# Minibinder mutants against a RimJ/RimL family N-acetyltransferase

The target was a RimJ/RimL family protein N-acetyltransferase from Actinomycetes.

Target sequence: MSITTARLRFRPFVSADHTWLHPIASDPVVTRYTDWGPNTVDDTTDFLADAATEGAGPSPWTWAVTQADGTGIGSASLDVVSAPHRRARIGYLVGPAHQGAGYGTEIATGLVSRAFDHHGIRRVEATCHPDNTASARVLEKAGLLLEGRMRSHLLARGAWRDSLLFATLDTDPRGGRDSRAP

Starting binder: MVTSRDIRRGYRALRRALAAFGLTGDEAAIRYYYKARDRIMANPDRMDEFVEEFREWLERNAR

Backbone model:
């Protein structure tokens, strides 16, 4: 199962991806706003082993995100959180060397399109840390609208934190159409 | 305390079971998979029990 965007390819993870993924996932700057990590070597190994079991089955789905030449730049995820209500959640990660090039928006837009066009999803959701203004901007550019702040949404690294909730519906205008290339 | 990471591991155990029985494309098995996910979310302390019940259902319904 794969996704293709203008500059990016989403493919299943393989164990060899550890080489490029682990420096990203273990970076405390990258994981500043995440509810996971920084990863140990074993954490990244376990993630890749779990991702390798994802074949053509039901969600959750995760992808290695690469440039056209195969260079790994981040990850993408899509999970059906309620099948009867046709709701899904997306997530993405862009390595620091590739930030600032519009890749986050491109990943999020690709995931939204995948959810609506291939999985019959009605509503796509995403959350981000309230202080993560870069991620909030990515979600807005991808066409998601802010719906609110969820108090004490996650326990991360020993502390409760809030999350901003964003969503878009299959009937809303699609984002990314007004994003600048790249 | 059961974490979001533990819940996702439970979901992945269910999906691995689908693959082991060759039922990843079977509509009834996929519906039951999502029901099993809902059971885990509603009562995550019983996660291992729900995963085992799912495997037993798959075994009875494999050809």
């Amino acid at each position: 199962m794969s996704i293709t965007t203008a500059r990016l390819r989403f493919r299943p993870f393989v164990s060899a991806d550890h080489t490029w993924l682990h420096p990203i996932a273990s970076d405390p700057v990258v994981t500043r706003y995440t509810d996971w990590g920084p990863n140990t070597v074993d954490d990244t190994t376990d993630f890749l082993a779990d991702a390798a079991t994802e074949g053509a089955g039901p969600s959750p789905w995760t992808w290695a995100v690469t440039q056209a030449d195969g260079t790994g730049i981040g990850s993408a995820s899509l999970d059906v959180v309620s099948a009867p209500h046709r709701r899904a959640r997306i997530g993405y990660l862009v390595g620091p060397a590739h930030q600032g090039a519009g890749y986050g928006t491109e990943i999020a837009t690709g995931l939204v399109s995948r959810a609506f066009d291939h999985h019959g999803i009605r509503r796509v959701e995403a959350t981000c840390h309230p202080d993560n203004t870069a991620s909030a901007r990515v979600l807005e550019k991808a066409g998601l609208l802010l719906e609110g702040r969820m108090r004490s949404h996650l326990l991360a690294r020993g502390a409760w934190r809030d999350s901003l909730l964003f969503a878009t519906l299959d009937t809303d205008p699609r984002g990314g159409r007004d994003s600048r290339a790249p | 305390m059961v974490t979001s990471r533990d819940i996702r591991r439970g979901y992945r155990a269910l999906r691995r079971a689908l693959a082991a029985f060759g039922l990843t494309g079977d509509e009834a098995a996929i519906r039951y998979y999502y029901k099993a996910r809902d059971r885990i979310m509603a009562n995550p302390d019983r996660m291992d029990e729900f995963v085992e019940e799912f495997r037993e259902w798959l075994e009875r319904n494999a050809r």

No binder here was made or assayed; all structures and binding effects are predictions.

## 1. R15H, I30V, R37Y

Evaluated with R15H, I30V and R37Y, the binder was predicted to bind far more weakly than the starting design, which remained the current lead. R15 (helix 1) and R37 (helix 2) had formed salt bridges with the target's E54 and D79, while I30 only grazed its P58. No reliable pose emerged, plausibly because histidine and tyrosine could not sustain that charge pairing.

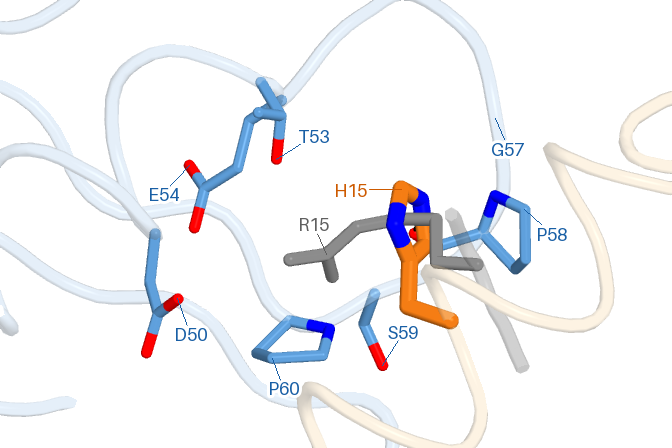
R15H near the target's T53, E54 and P58, with the old side chain gray, the new one orange and target residues blue. Only one of the repeated predictions is pictured each time, with dashes for its possible hydrogen bonds; the text counts only contacts that most of the models share.

## 2. R9E, R16G, R37E

Benchmarked against the current lead, the R9E/R16G/R37E mutant ranked far lower for predicted binding. These arginines had paired with the target's D46, D50 and D79, respectively. The mutant's placement was uncertain, but glutamates facing aspartates would be expected to repel, and glycine can weaken a helix.

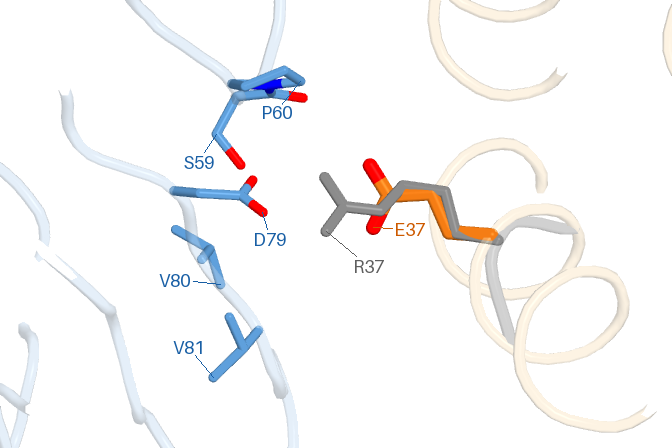
R37E, overlaid on the earlier pose, near the target's S59, D79 and V80.

## 3. R15W, Y34E, R37I

Carrying R15W, Y34E and R37I, the binder was predicted to attach far less firmly. Y34, on helix 2, had nestled against the target's P58, V80 and A83 and hydrogen-bonded to its S59. Losing this ring together with both arginines may explain why no convincing complex formed.

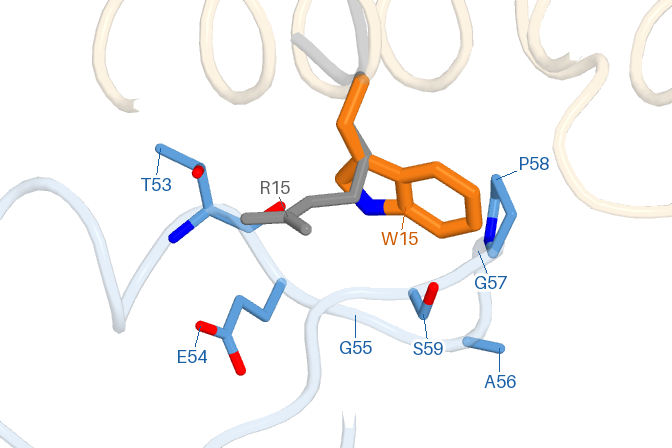
R15W, overlaid on the earlier pose, near the target's E54 and P58.

## 4. R5M, Y34S, R37E

With R5M, Y34S and R37E, the binder bound far worse than the current lead in the model. Its position was unresolved. Methionine could not keep R5's salt bridge to the target's D43, serine lacked Y34's packing surface, and glutamate probably disfavored the target's D79.

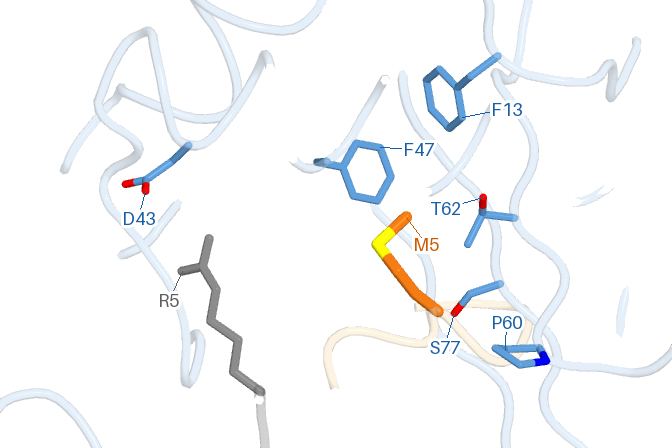
R5M, overlaid on the earlier pose, near the target's D43 and F47.

## 5. R5Q, R12K, A19L

Once R5Q, R12K and A19L were made in helix 1, predicted binding improved. Q5 exchanged the salt bridge with the target's D43 for packing against its W36. K12 kept the pairing with the target's D50 but not E54, and L19 reached the target's T53, which alanine had not steadily touched.

Elsewhere, the binder's T3 and S4 engaged the target's L155, and R8 paired with its D35. R9 released the target's D46, while R15 lost its packing on P58 and backbone bond to P60. The new packing and N-terminal anchoring may have outweighed these losses, though no replacement could be credited alone. This mutant became the current lead.

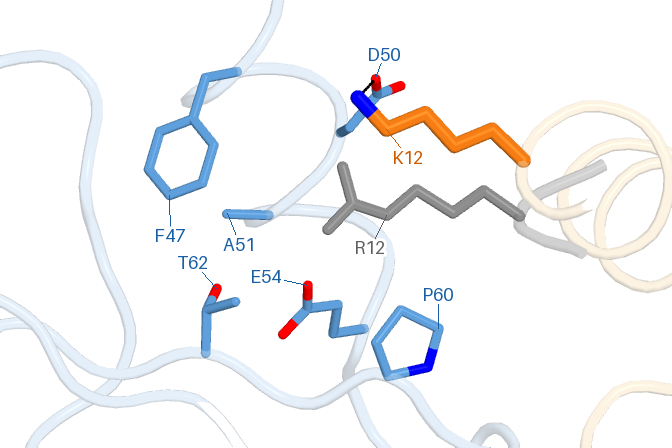
R12K near the target's D50 and E54.

## 6. M1G, T24Q, K35E

Computationally, the binder carrying M1G, T24Q and K35E compared favorably with the current lead for binding. In the loop between the helices, the longer Q24 settled against the target's A56 and G57, which threonine had only brushed. G1 gave up most of methionine's contact with the target's L155, while S4 gained packing against its D35. The binder's position 35 had no stable contact before or after. Closer loop packing may have helped, and all three replacements were carried forward into the new current lead.

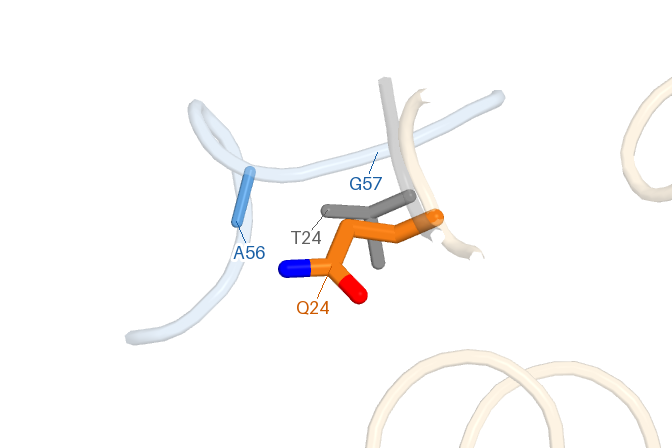
T24Q beside the target's A56 and G57.

## 7. R8T, Y33M, Y34H

Evaluated with R8T, Y33M and Y34H, the binder was predicted to bind far more weakly than the current lead. R8 had held the target's D35 by both charge and backbone. Both tyrosines had covered the target's P58 and hydrogen-bonded to its S59. No dependable pose remained, perhaps because both ends of the interface were disturbed.

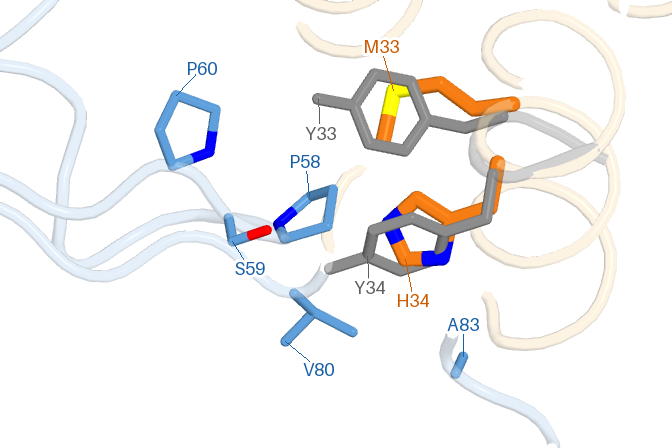
Y34H and Y33M, overlaid on the earlier pose, near the target's P58, S59 and V80.

## 8. R15M, L19G, Y33I

Against the current lead, the R15M/L19G/Y33I mutant ranked far lower for computed binding and could not be placed reliably. In the lead, R15 hydrogen-bonded to the target's T53 and P58 backbone, with L19 resting on that threonine. Methionine and isoleucine lacked the donors of R15 and Y33, and glycine had no side chain to pack, which probably all contributed.

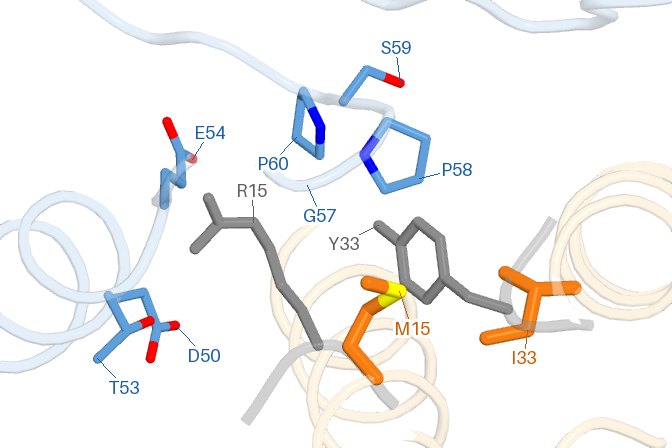
R15M and Y33I near the target's T53, P58 and S59.

## 9. K12R, R37K, D45E

Carrying K12R, R37K and D45E, the binder was expected to attach far less firmly. R12 preserved the contacts with the target's D50, L19 gained its A56, and binder position 45 stayed out of contact. K37 still paired with the target's D79 but lost the hydrogen bonds to the S59 and V80 backbone. This suggested that charge alone was insufficient, and that arginine's branched set of donors mattered.

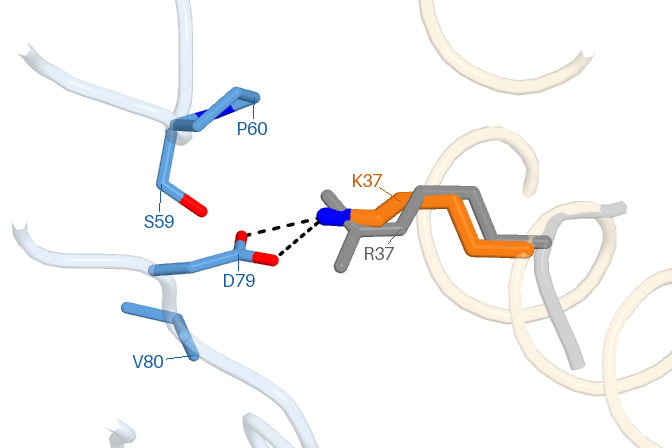
R37K near the target's S59, D79 and V80.

## 10. R16A, L18M, D38M

With R16A, L18M and D38M, the binder was modelled to bind far worse than the current lead. A16 lost the salt bridge to the target's D50, a likely cost. M18 still lay against the target's P58, and M38 dropped a marginal contact with its V81. The binder's T3 also left the target's L155, and S4 left its D35, for no evident reason.

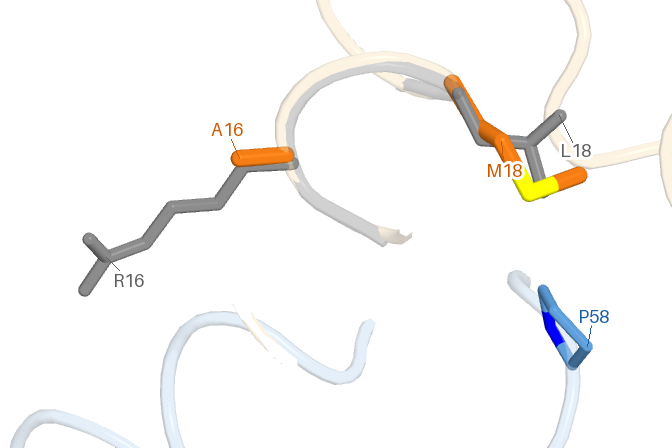
L18M and R16A, with the old binder overlaid on the new pose and the target's P58 drawn.

## 11. T3Y, R8K, R37E

When T3Y, R8K and R37E were made, predicted binding was severely compromised. No trustworthy pose showed whether tyrosine could inherit T3's packing on the target's L155, or lysine R8's hold on its D35. Repulsion between E37 and the target's D79 was again a plausible cause.

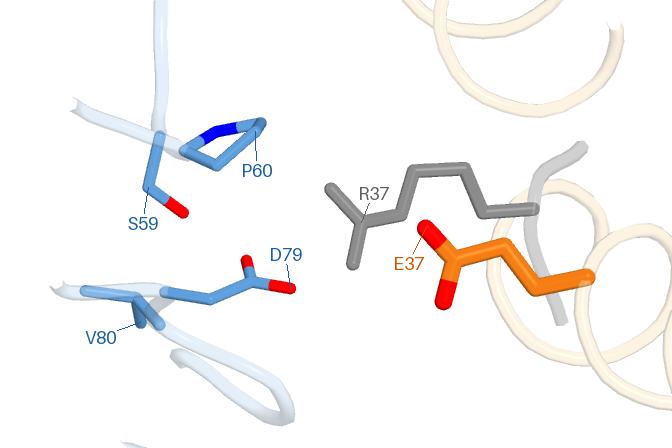
R37E near the target's S59, D79 and V80.

## 12. R15Y, R16T, R37M

Computationally, the R15Y/R16T/R37M mutant bound very unfavorably compared with the current lead, and its pose was uncertain. Neutral side chains replaced arginines that had engaged the target's T53, D50 and D79, respectively. This acidic surface, with its exposed backbone carbonyls, apparently needed long, positive hydrogen-bond donors.

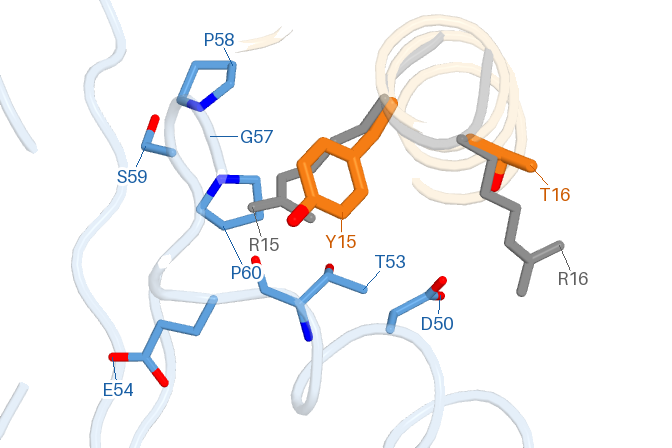
R15Y and R16T, overlaid on the earlier pose, near the target's D50, T53 and P58.

## 13. V2E, R8S, R16K

Evaluated with V2E, R8S and R16K, the binder was predicted to bind far more weakly. S8 no longer reached the target's D35, K16 only skimmed its D50, and E2 lost a faint contact with its L155. T3's packing and S4's hold on the target's D35 also vanished, suggesting a loosened N-terminal anchor.

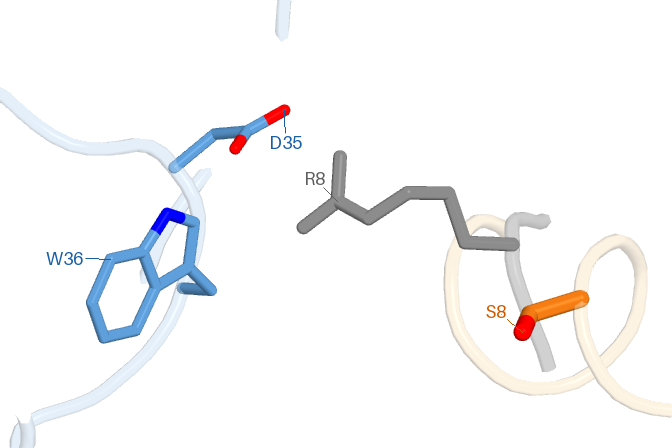
R8S near the target's D35 and W36.

## 14. S4Y, Q5F, L18W

Benchmarked against the current lead, the S4Y/Q5F/L18W mutant ranked far lower for predicted binding. S4 had fitted against the target's D35 and L154, hydrogen-bonding to the aspartate, while Q5 and L18 lay on its W36 and P58. The bulky rings may have crowded these sites, although no credible pose was available to confirm it.

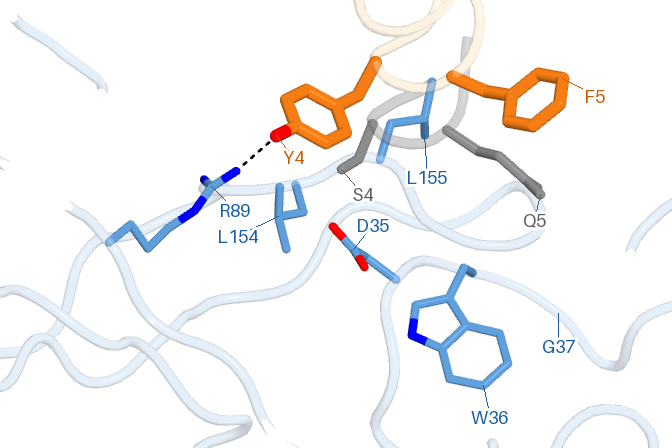
S4Y and Q5F near the target's D35, W36, L154 and L155.

## 15. T3W, Q5Y, R16Y

Carrying T3W, Q5Y and R16Y, the binder attached far less firmly in the prediction. Y16 traded the salt bridge with the target's D50 for a hydrogen bond and packed against its T53. W3 and Y5 lost the target's L155 and W36, and S4 detached from its D35 and L155. The new contacts apparently could not compensate.

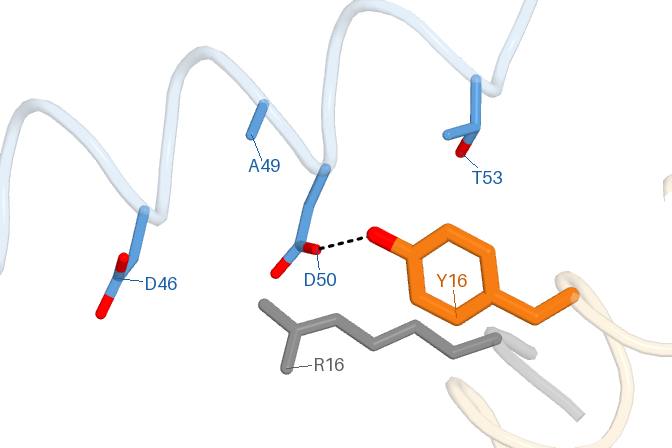
R16Y near the target's D50 and T53.

## 16. R8Y, K12E, R37K

With R8Y, K12E and R37K, the binder was predicted to bind far worse than the current lead, with no settled pose. Tyrosine removed the charge facing the target's D35, and glutamate reversed the one facing its D50. K37 may again have missed arginine's backbone hydrogen bonds.

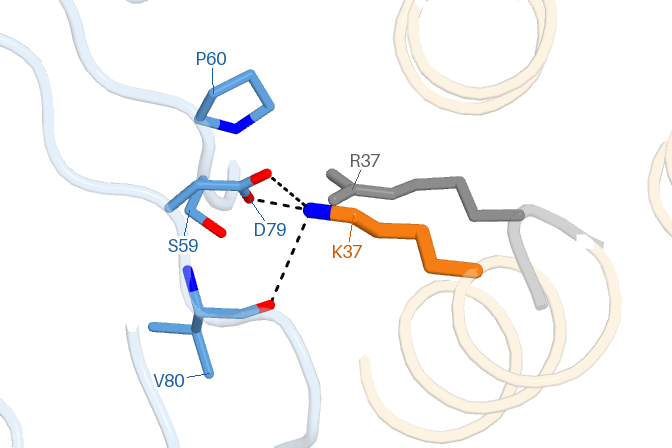
R37K beside the target's S59, P60, D79 and V80.

## What the predictions favored

The best design was mutant 6, carrying M1G, R5Q, R12K, A19L, T24Q and K35E. It had a confidently modelled interface and was predicted to bind far better than the start.

Final binder: GVTSQDIRRGYKALRRALLAFGLQGDEAAIRYYYEARDRIMANPDRMDEFVEEFREWLERNAR

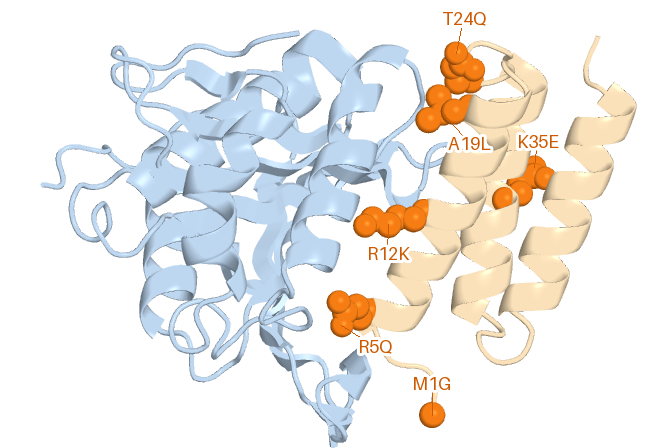
The final complex, with the target pale blue, the binder pale orange and side chains differing from the start as orange spheres.

Every mutant combined replacements, so preferences at single positions remained inferences. The predictions favored positive side chains opposite the target's aspartates: R8 at D35, K12 and R16 at D50, and R37 at D79. Arginine seemed especially suited to binder positions 8, 15 and 37, where it also hydrogen-bonded to the target's backbone.

They also favored enclosing the target's P58 with the binder's aliphatic L18 and I30 and aromatic Y33 and Y34, with the tyrosines bonding to the target's S59. L19 and Q24 extended the packing to the target's T53, A56 and G57. At the N-terminus, the modestly sized, polar T3, S4 and Q5 suited the target's L155, D35 and W36.

The changes to avoid, by these predictions, were acidic residues facing the target's aspartates, aromatic rings at binder positions 3 to 5, loss of Y33 or Y34, and replacement of R8, R15, R16 or R37, even by lysine where that was tried.